Antibody side chains against a bacterial acyl-CoA-binding protein

This site on a bacterial acyl-CoA-binding protein mixes leucines and aromatic rings with glutamines and charged side chains. A binder must cover the greasy parts without stranding polar groups away from water.

Target: MVDLKTQFESAAQEAQRLPKKPDNDTLLRLYALYKQATIGNATGKRPGFTDPVGRAKFDAWEKIKGMTAEQAMQKYIELVNQLKSS

Starting antibody Fv: VH: QVQLQQSGPRLVRPSQTLSLTCAISGDSVSNDELAWSWIRQSPSRGLEWLGRTYYLVKWLNDYAVSVKSRITVNPDTSRNQFTLQLNSVTPEDTALYYCARSPAGPFGWLHEIFDYWGQGTLVTVSS VL: QSALTQPASVSGSPGQSITISCTGTSSDIGGGDYVNWYQQHPDKAPKVLLYEVSKRPSGVSSRFSGSKSGNTASLTISGLQAEDQADYHCSSYAGGSPWVFGGGTKLTVL

Modelled complex:
Amino acid sequence: MVDLKTQFESAAQEAQRLPKKPDNDTLLRLYALYKQATIGNATGKRPGFTDPVGRAKFDAWEKIKGMTAEQAMQKYIELVNQLKSS
Amino acid sequence: QVQLQQSGPRLVRPSQTLSLTCAISGDSVSNDELAWSWIRQSPSRGLEWLGRTYYLVKWLNDYAVSVKSRITVNPDTSRNQFTLQLNSVTPEDTALYYCARSPAGPFGWLHEIFDYWGQGTLVTVSS
Amino acid sequence: QSALTQPASVSGSPGQSITISCTGTSSDIGGGDYVNWYQQHPDKAPKVLLYEVSKRPSGVSSRFSGSKSGNTASLTISGLQAEDQADYHCSSYAGGSPWVFGGGTKLTVL
């Protein structure tokens, strides 16, 4: 049985090779789950409105505040697996 | 300001290994929101993406199928640079070689642009 | 031999519109909206002109526009100017070989 961290690492690589580009909401969800899994809760100031991509990234990450690294890894793997089959 | 500075030999003999270095200033090779690529250009094939290195939980690589058996792209975090090694070169590997940066990381699909390029190194493979 | 097919050259007169095609397969251009265009002047590295088929980075003139239909992407330059004389390269996401390029098109402004 491959451990969770190894599965997560494989999923991160596979996300770079998906047959189709996910939509922006899905990309933000992948970003948020990755940051929660590797760093933990979002901290710091929300980027200003002149940085809309940075704001979207921060908001997506902050929305899942409190999710454990293990939960974030599992959800990331599940999302990548869904994207591979579509 | 991000700059990519290339170095390496400009003449390589057939069957030898082509080795090039790309030094990065204004950014980090280990930045997990970026990927670091080698791209070459020849009159007959135009631009050709060769491979990349990037960090997502660990160091990863992707290589073009056409060179996958001969290519290695490695980061060097201590010198903030990355390298190309292309083994068993032939005259068909004569080209202008570029290093380039692209977005990467959890937004991985932002690998779609190469926003900073090195100055280019014309490498001739000849006896 | 390049993965994407572009005409080797195109020409136009100042003020005219020209279009450069970039044809691939359902595995690259046809597989989504990941087509980029690069402009390259002599002895210079390429620079991003368009991304995601039709999006312009800050500082790129609205004279440059892009579109895609099926497996063919197109770059249109309206109001052609002398400084537009350059090589133009398309690229696309291609799944397992994540980026592929066209052979390039030399634009001559007459």

H: and L: mark the antibody's heavy and light chains, target residues have no prefix, and numbering runs sequentially along each chain. All structures, and the binding outcomes drawn from them, are computed rather than measured. The starting design is the first running best.

Mutant 1. Q: H:Phe107 in CDR-H3 rests against Leu27, Leu28, Tyr31, Val53 and Lys57. Does tyrosine in its place give better predicted affinity than the running best has? A: No, about equal, so phenylalanine stays. Tyrosine keeps only Tyr31, and the contacts do not explain the tie.

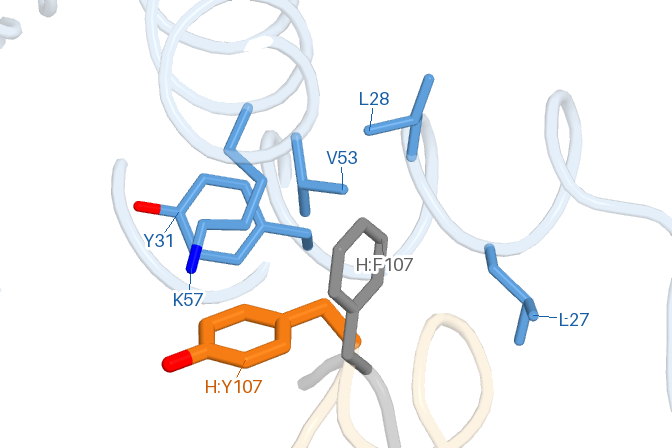
Tyrosine (new, orange) in place of H:Phe107 (old, gray) appears with target residues Leu27, Leu28, Tyr31, Val53 and Lys57 (blue). Dashes in these pictures mark polar contacts in a single prediction; the text goes by what most predictions agree on, which may be fewer bonds.

Mutant 2. Q: H:Leu60 in CDR-H2 touches Gln13. What is phenylalanine in its place expected to do to binding? A: Likely enhance it, making this the running best. The ring covers Glu9 and Gln13, while new hydrogen bonds join H:Arg52 to the Gln16 backbone and the H:Asn61 backbone to Gln13. A broader face probably seats the loop better.

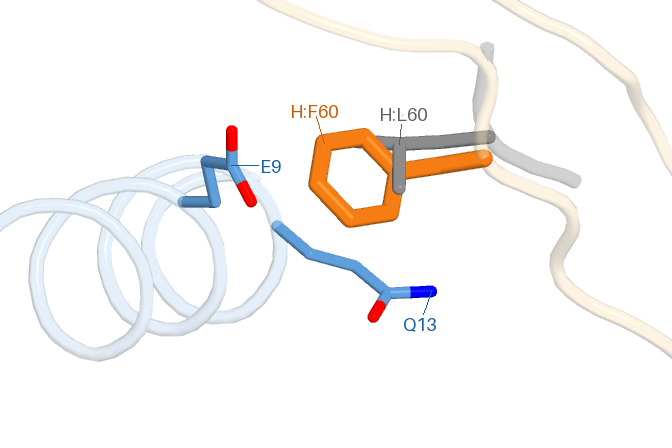
Phenylalanine in place of H:Leu60 appears with Glu9 and Gln13.

Mutant 3. Q: Neither H:Ile113 nor L:Pro98 steadily touches the target. In predicted binding, are arginine and leucine in their respective places an improvement or a regression? A: An improvement, and both carry forward. L:Leu98 lies against Arg17, while H:Arg113 has no steady partner. The added packing may help, but neither replacement is tested alone.

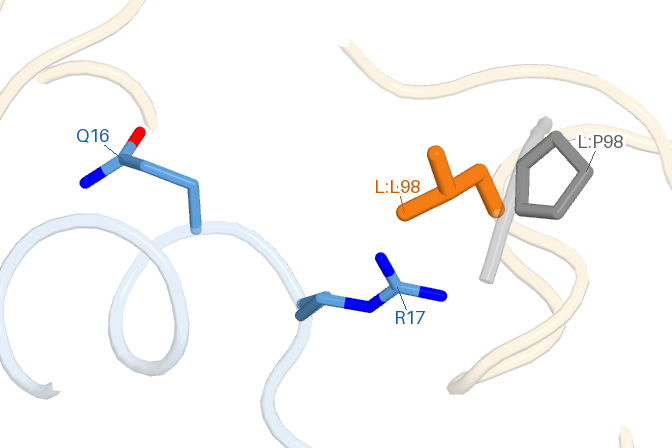
Leucine in place of L:Pro98 appears with Gln16 and Arg17.

Mutant 4. Q: H:Ala104 grazes Gln16. Could you tell me whether serine in its place improves predicted affinity? A: No, affinity is steady, and alanine stays. Serine finds no lasting partner. H:Asp32 and H:Gly105 lose hydrogen bonds, perhaps offset as H:Leu110 bonds to Gln16 and H:Phe107 reaches Asn24.

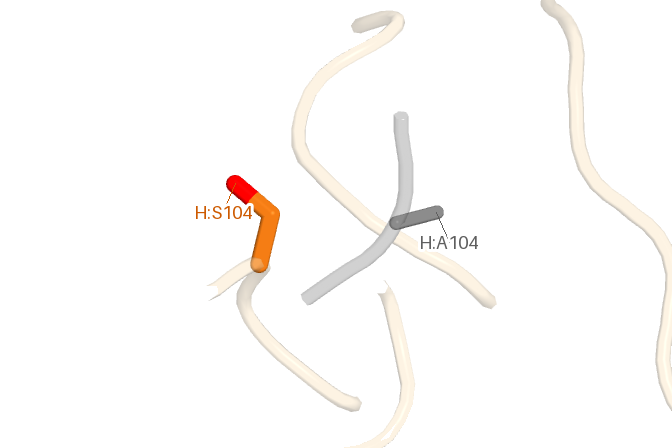
Serine in place of H:Ala104 appears with the old binder overlaid on the new pose.

Mutant 5. Q: H:Leu56 touches Ala12, Gln16 and Tyr34, H:Ala104 grazes Gln16, and H:Glu112, initially paired with Lys21, now lacks a steady partner. Do glutamine, serine and leucine in their respective places give better predicted affinity? A: Yes, and all three carry forward. H:Gln56 and H:Ser104 only brush the target, H:Leu112 makes no steady contact, and H:Asp32 and H:Pro106 lose contacts with Tyr34. These changes leave the gain unexplained.

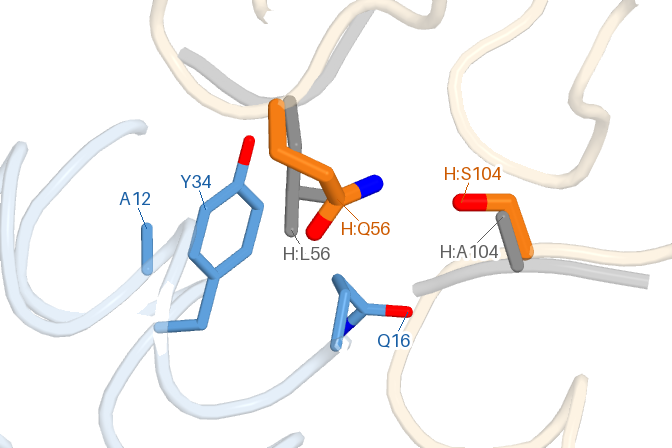
Glutamine in place of H:Leu56 and serine in place of H:Ala104 appear with Ala12, Gln16 and Tyr34.

Mutant 6. Q: H:Gln56 brushes Ala12, Gln16 and Tyr34; H:Val57 touches Phe8, Glu9 and Tyr34; H:Phe60 covers Glu9 and Gln13. What are arginine, isoleucine and serine in their respective places expected to do to binding? A: Likely diminish it greatly. Arginine meets Tyr34, and isoleucine adds Ala12 but loses the backbone hydrogen bond to Tyr34. Serine bonds to Gln13 and Arg17, while H:Asn61 and H:Asp62 release Gln13. Losing the ring is one plausible cause.

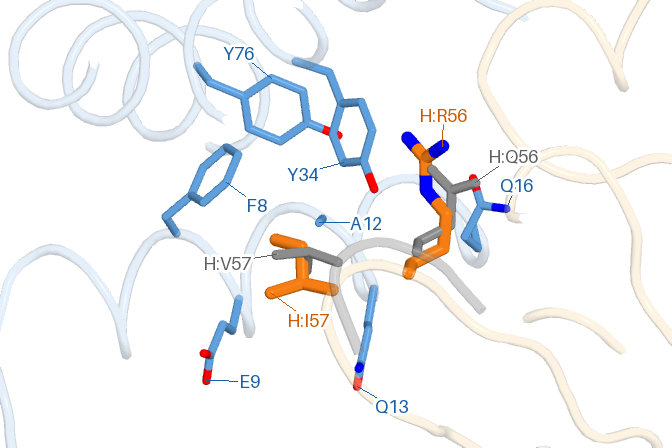
Arginine in place of H:Gln56 and isoleucine in place of H:Val57 appear with Phe8, Glu9, Ala12 and Tyr34.

Mutant 7. Q: L:Tyr34 touches Lys20 and hydrogen-bonds to the Lys21 backbone. In predicted binding, is phenylalanine in its place an improvement or a regression? A: Neither; it performs on par, and tyrosine stays. The new ring leans on Lys21, which may compensate for the missing hydroxyl.

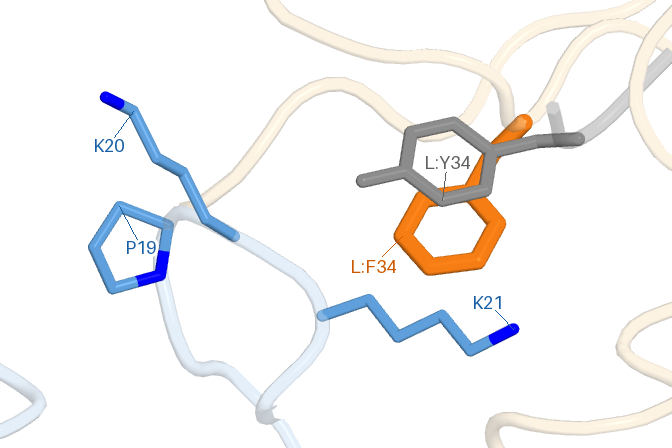
Phenylalanine in place of L:Tyr34 appears with Pro19, Lys20 and Lys21.

Mutant 8. Q: H:Trp109 spans Leu18, Lys20, Lys21, Pro22 and Leu27. Could you tell me whether phenylalanine in its place improves predicted affinity? A: No, affinity drops. Phenylalanine loses Leu18 and Lys20, suggesting that one ring is too small for this hollow.

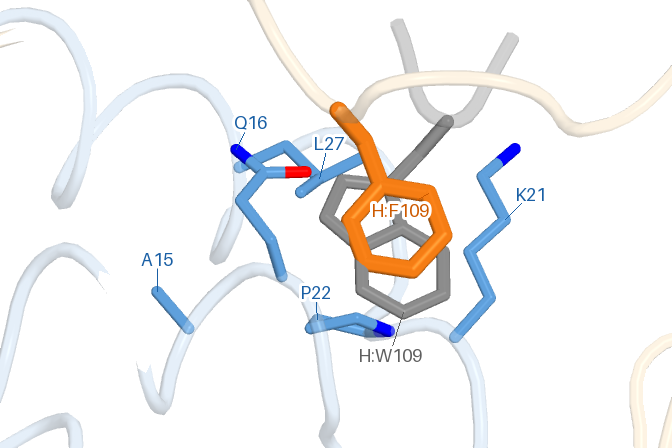
Phenylalanine in place of H:Trp109 appears in overlay with Lys21, Pro22 and Leu27.

Mutant 9. Q: Does methionine in place of H:Trp109, in that same hollow, give better predicted affinity than the running best has? A: No, poorer affinity. Methionine merely skims Ala15 and Gln16, and H:Gly105, H:Pro106 and H:Phe107 also lose contacts. A flexible chain probably braces the loop less well than a rigid indole.

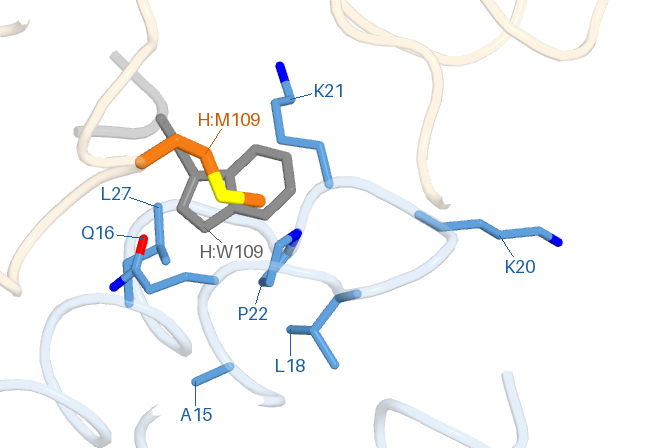
Methionine in place of H:Trp109 appears with Ala15, Gln16, Leu18, Lys21, Pro22 and Leu27.

Mutant 10. Q: H:Leu110 touches Leu27, L:Gly95 grazes Arg17 through Pro19, and L:Gly96 bonds backbone to backbone with Arg17. What are isoleucine, serine and proline in their respective places expected to do to binding? A: Likely diminish it. Isoleucine shifts to Gln16, serine skims Arg17, and proline loses the bond. Proline restricts the backbone and lacks an amide hydrogen, making it a suspect, though its effect is not isolated.

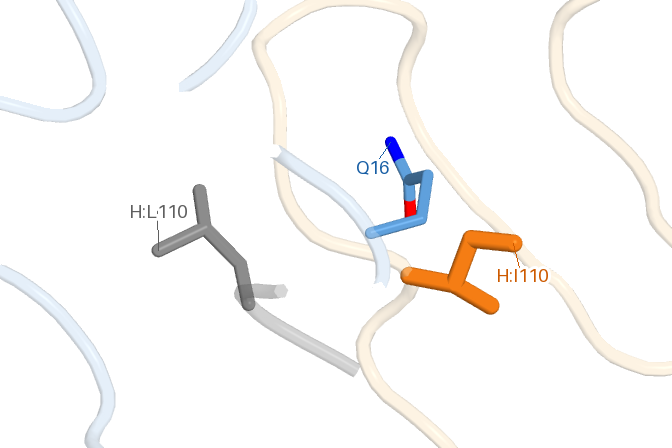
Isoleucine in place of H:Leu110 appears in overlay with Gln16.

Mutant 11. Q: H:Gln56 brushes Ala12, Gln16 and Tyr34, while H:Phe114 and L:Trp99 lack steady target contacts. In predicted binding, is phenylalanine in place of the first, with leucine in place of the other two, an improvement or a regression? A: A large regression. No reliable pose emerges, so contacts cannot be read. Removing two aromatics might disturb the antibody's own packing.

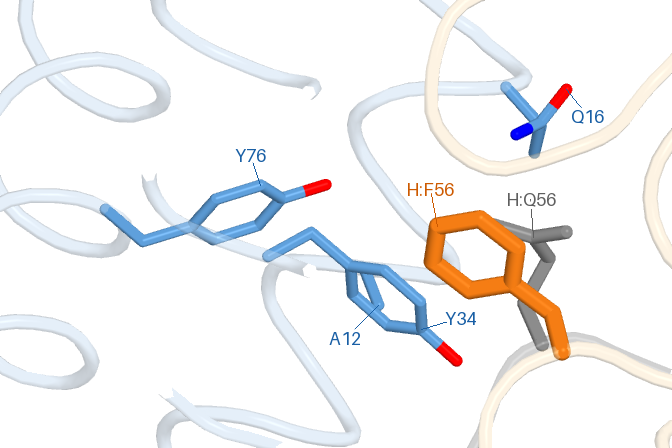
Phenylalanine in place of H:Gln56 appears with Ala12, Gln16, Tyr34 and Tyr76.

Mutant 12. Q: H:Phe60 covers Glu9 and Gln13, and H:Phe107 touches Leu27, Leu28, Tyr31 and Lys57. Could you tell me whether serine and tyrosine in their respective places improve predicted affinity? A: No, affinity drops sharply. Tyrosine loses both leucines. Serine bonds to Gln13, but H:Arg52, H:Asn61 and H:Asp62 lose hydrogen bonds. Since tyrosine alone is neutral in the starting design, serine is the likelier cause.

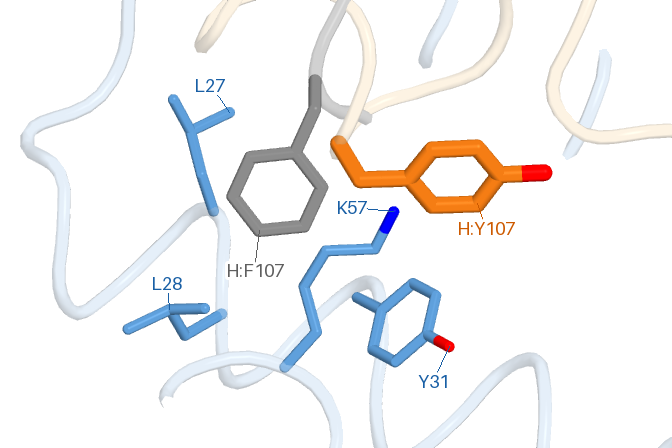
Tyrosine in place of H:Phe107 appears with Leu27, Leu28, Tyr31 and Lys57.

Mutant 13. Q: H:Asp32 in CDR-H1 grazes the target's Tyr34. Does leucine in its place give better predicted affinity? A: No, poorer affinity. Leucine finds no steady partner, and the H:Val57 backbone loses its bond to Tyr34. This edge may prefer a polar side chain.

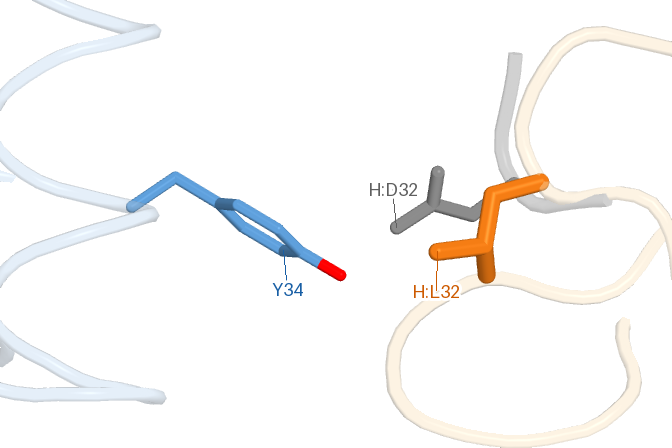
Leucine in place of H:Asp32 appears with the target's Tyr34.

Mutant 14. Q: H:Phe107 touches Leu27, Leu28, Tyr31 and Lys57, and L:Tyr93 bonds to the Leu18 backbone. What are tyrosine and arginine in their respective places expected to do to binding? A: Likely diminish it greatly. H:Tyr107 keeps only Tyr31, L:Arg93 bonds to the Arg17 backbone instead, and H:Trp109 loses Leu18. Given mutant 1, suspicion falls on arginine, which brings a like charge beside Arg17.

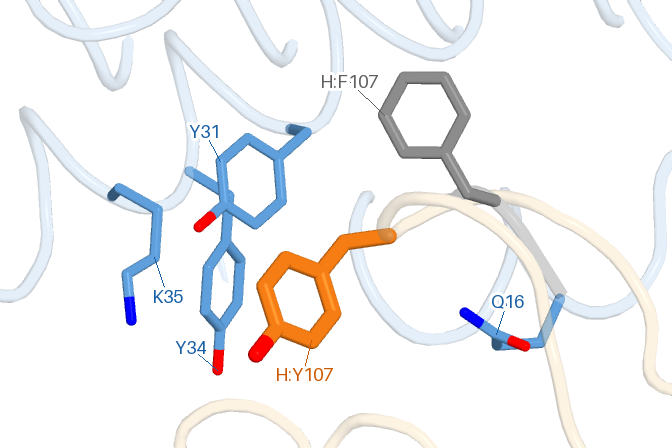
Tyrosine in place of H:Phe107 appears in overlay with Gln16, Tyr31, Tyr34 and Lys35.

Mutant 15. Q: H:Asn61 bonds through its backbone to Gln13. In predicted binding, is phenylalanine in its place an improvement or a regression? A: A regression. That bond survives, but the one from H:Val57 to Tyr34 goes. The bulky ring may shift CDR-H2.

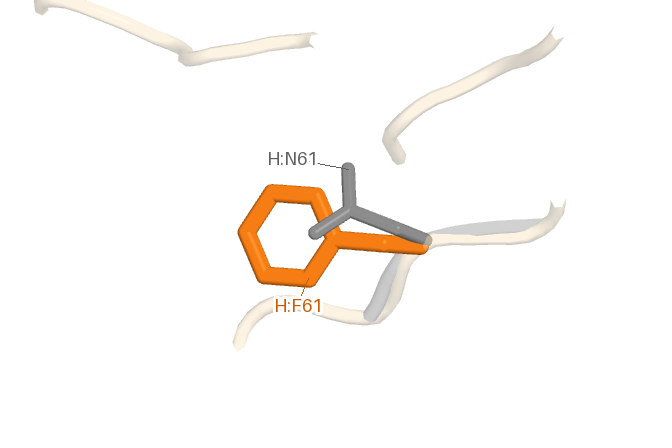
Phenylalanine appears in place of H:Asn61, with no target residue near enough to draw.

Mutant 16. Q: H:Tyr54 lies against Gln16. Could you tell me whether aspartate in its place improves predicted affinity? A: No, affinity drops steeply. Aspartate makes no steady contact, and H:Arg52, H:Asn61 and H:Asp62 lose hydrogen bonds. The ring probably supports that network in a way a short, charged group cannot.

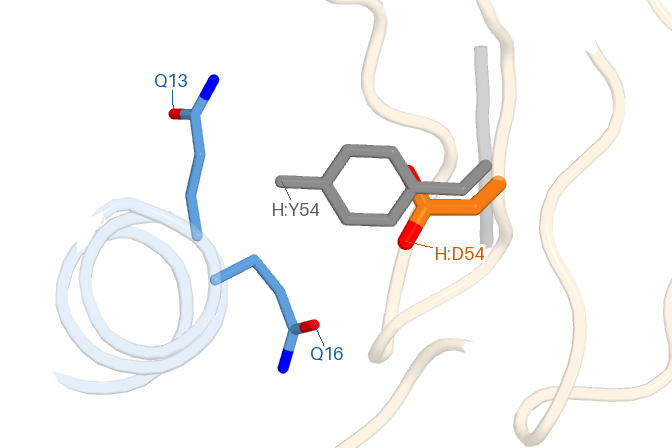
Aspartate in place of H:Tyr54 appears with Gln13 and Gln16.

Mutant 17. Q: H:Gln56 brushes Ala12, Gln16 and Tyr34, and H:Phe60 covers Glu9 and Gln13. Do leucine and tryptophan in their respective places give better predicted affinity? A: No, far poorer affinity. Leucine regains its original packing and tryptophan adds Ser10. The extra contacts do not explain the loss, and neither replacement can be singled out.

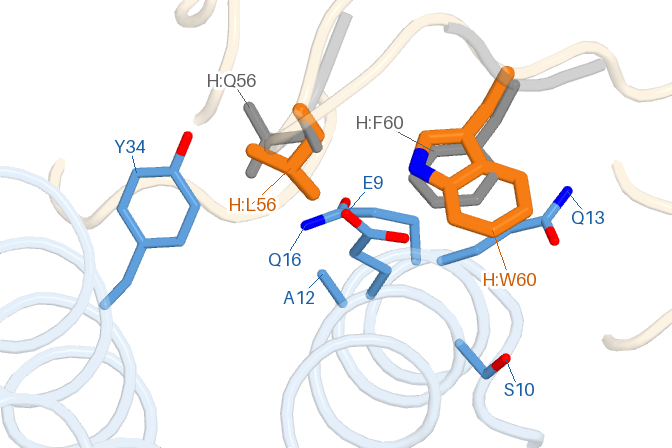
Leucine in place of H:Gln56 and tryptophan in place of H:Phe60 appear with Glu9, Ser10, Ala12, Gln13, Gln16 and Tyr34.

Mutant 18. Q: H:Trp109 spans Leu18, Lys20, Lys21, Pro22 and Leu27, and L:Ser97 grazes Gln16 and Arg17. What are tyrosine and tryptophan in their respective places expected to do to binding? A: Likely diminish it greatly. Tyrosine trades Leu18 and Lys20 for Gln16, L:Trp97 meets Arg17, and H:Val57 slips off Phe8 and Glu9. The smaller ring probably contributes, as in mutant 8, though the added light-chain bulk may too.

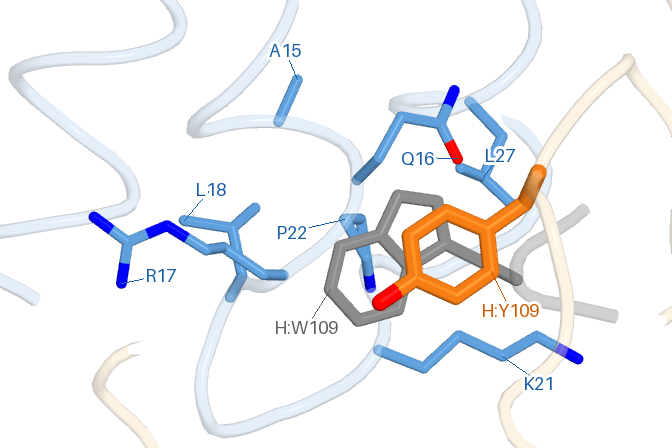
Tyrosine in place of H:Trp109 appears in overlay with Gln16, Leu18, Lys21, Pro22 and Leu27.

The overall best is mutant 5, which also carries the replacements from mutants 2 and 3. It has a confidently modelled interface and is predicted to bind far better than the starting design.

Final antibody Fv: VH: QVQLQQSGPRLVRPSQTLSLTCAISGDSVSNDELAWSWIRQSPSRGLEWLGRTYYQVKWFNDYAVSVKSRITVNPDTSRNQFTLQLNSVTPEDTALYYCARSPSGPFGWLHLRFDYWGQGTLVTVSS VL: QSALTQPASVSGSPGQSITISCTGTSSDIGGGDYVNWYQQHPDKAPKVLLYEVSKRPSGVSSRFSGSKSGNTASLTISGLQAEDQADYHCSSYAGGSLWVFGGGTKLTVL

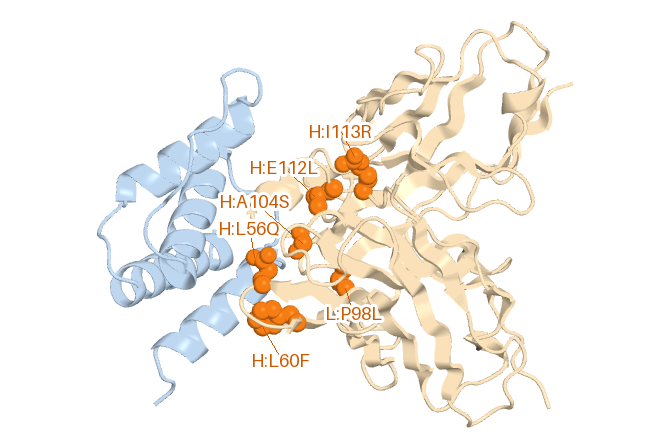
The final complex shows the target in pale blue, the binder in pale orange and the changed side chains as orange spheres.

The predictions favor rings laid against the target, with hydrogen bonds around them. Along the helix from Glu9 to Gln16, they favor H:Tyr54 and H:Phe60, with H:Val57 reaching Phe8 and Tyr34 and polar support from H:Arg52, H:Asn61 and H:Asp62. The hollow by Leu18 and Pro22 prefers the full indole of H:Trp109. H:Pro106 and H:Phe107 cover the greasy stretch from Leu27 to Tyr31, L:Tyr93 and L:Gly96 hold exposed target backbone, and the acids H:Glu33 and H:Asp62 pair with Lys57 and Arg17. As single replacements, tyrosine for H:Phe107 and phenylalanine for L:Tyr34 are tolerated. H:Gln56, H:Ser104, H:Leu112, H:Arg113 and L:Leu98 are favored only as parts of groups.

The predictions argue against shrinking H:Tyr54, H:Phe60 or H:Trp109, and against greasy side chains in place of H:Asp32 or H:Asn61. Less certainly, they disfavor arginine in place of L:Tyr93, proline in place of L:Gly96 and tryptophan in place of H:Phe60. Touching more of this target does not by itself improve predicted binding.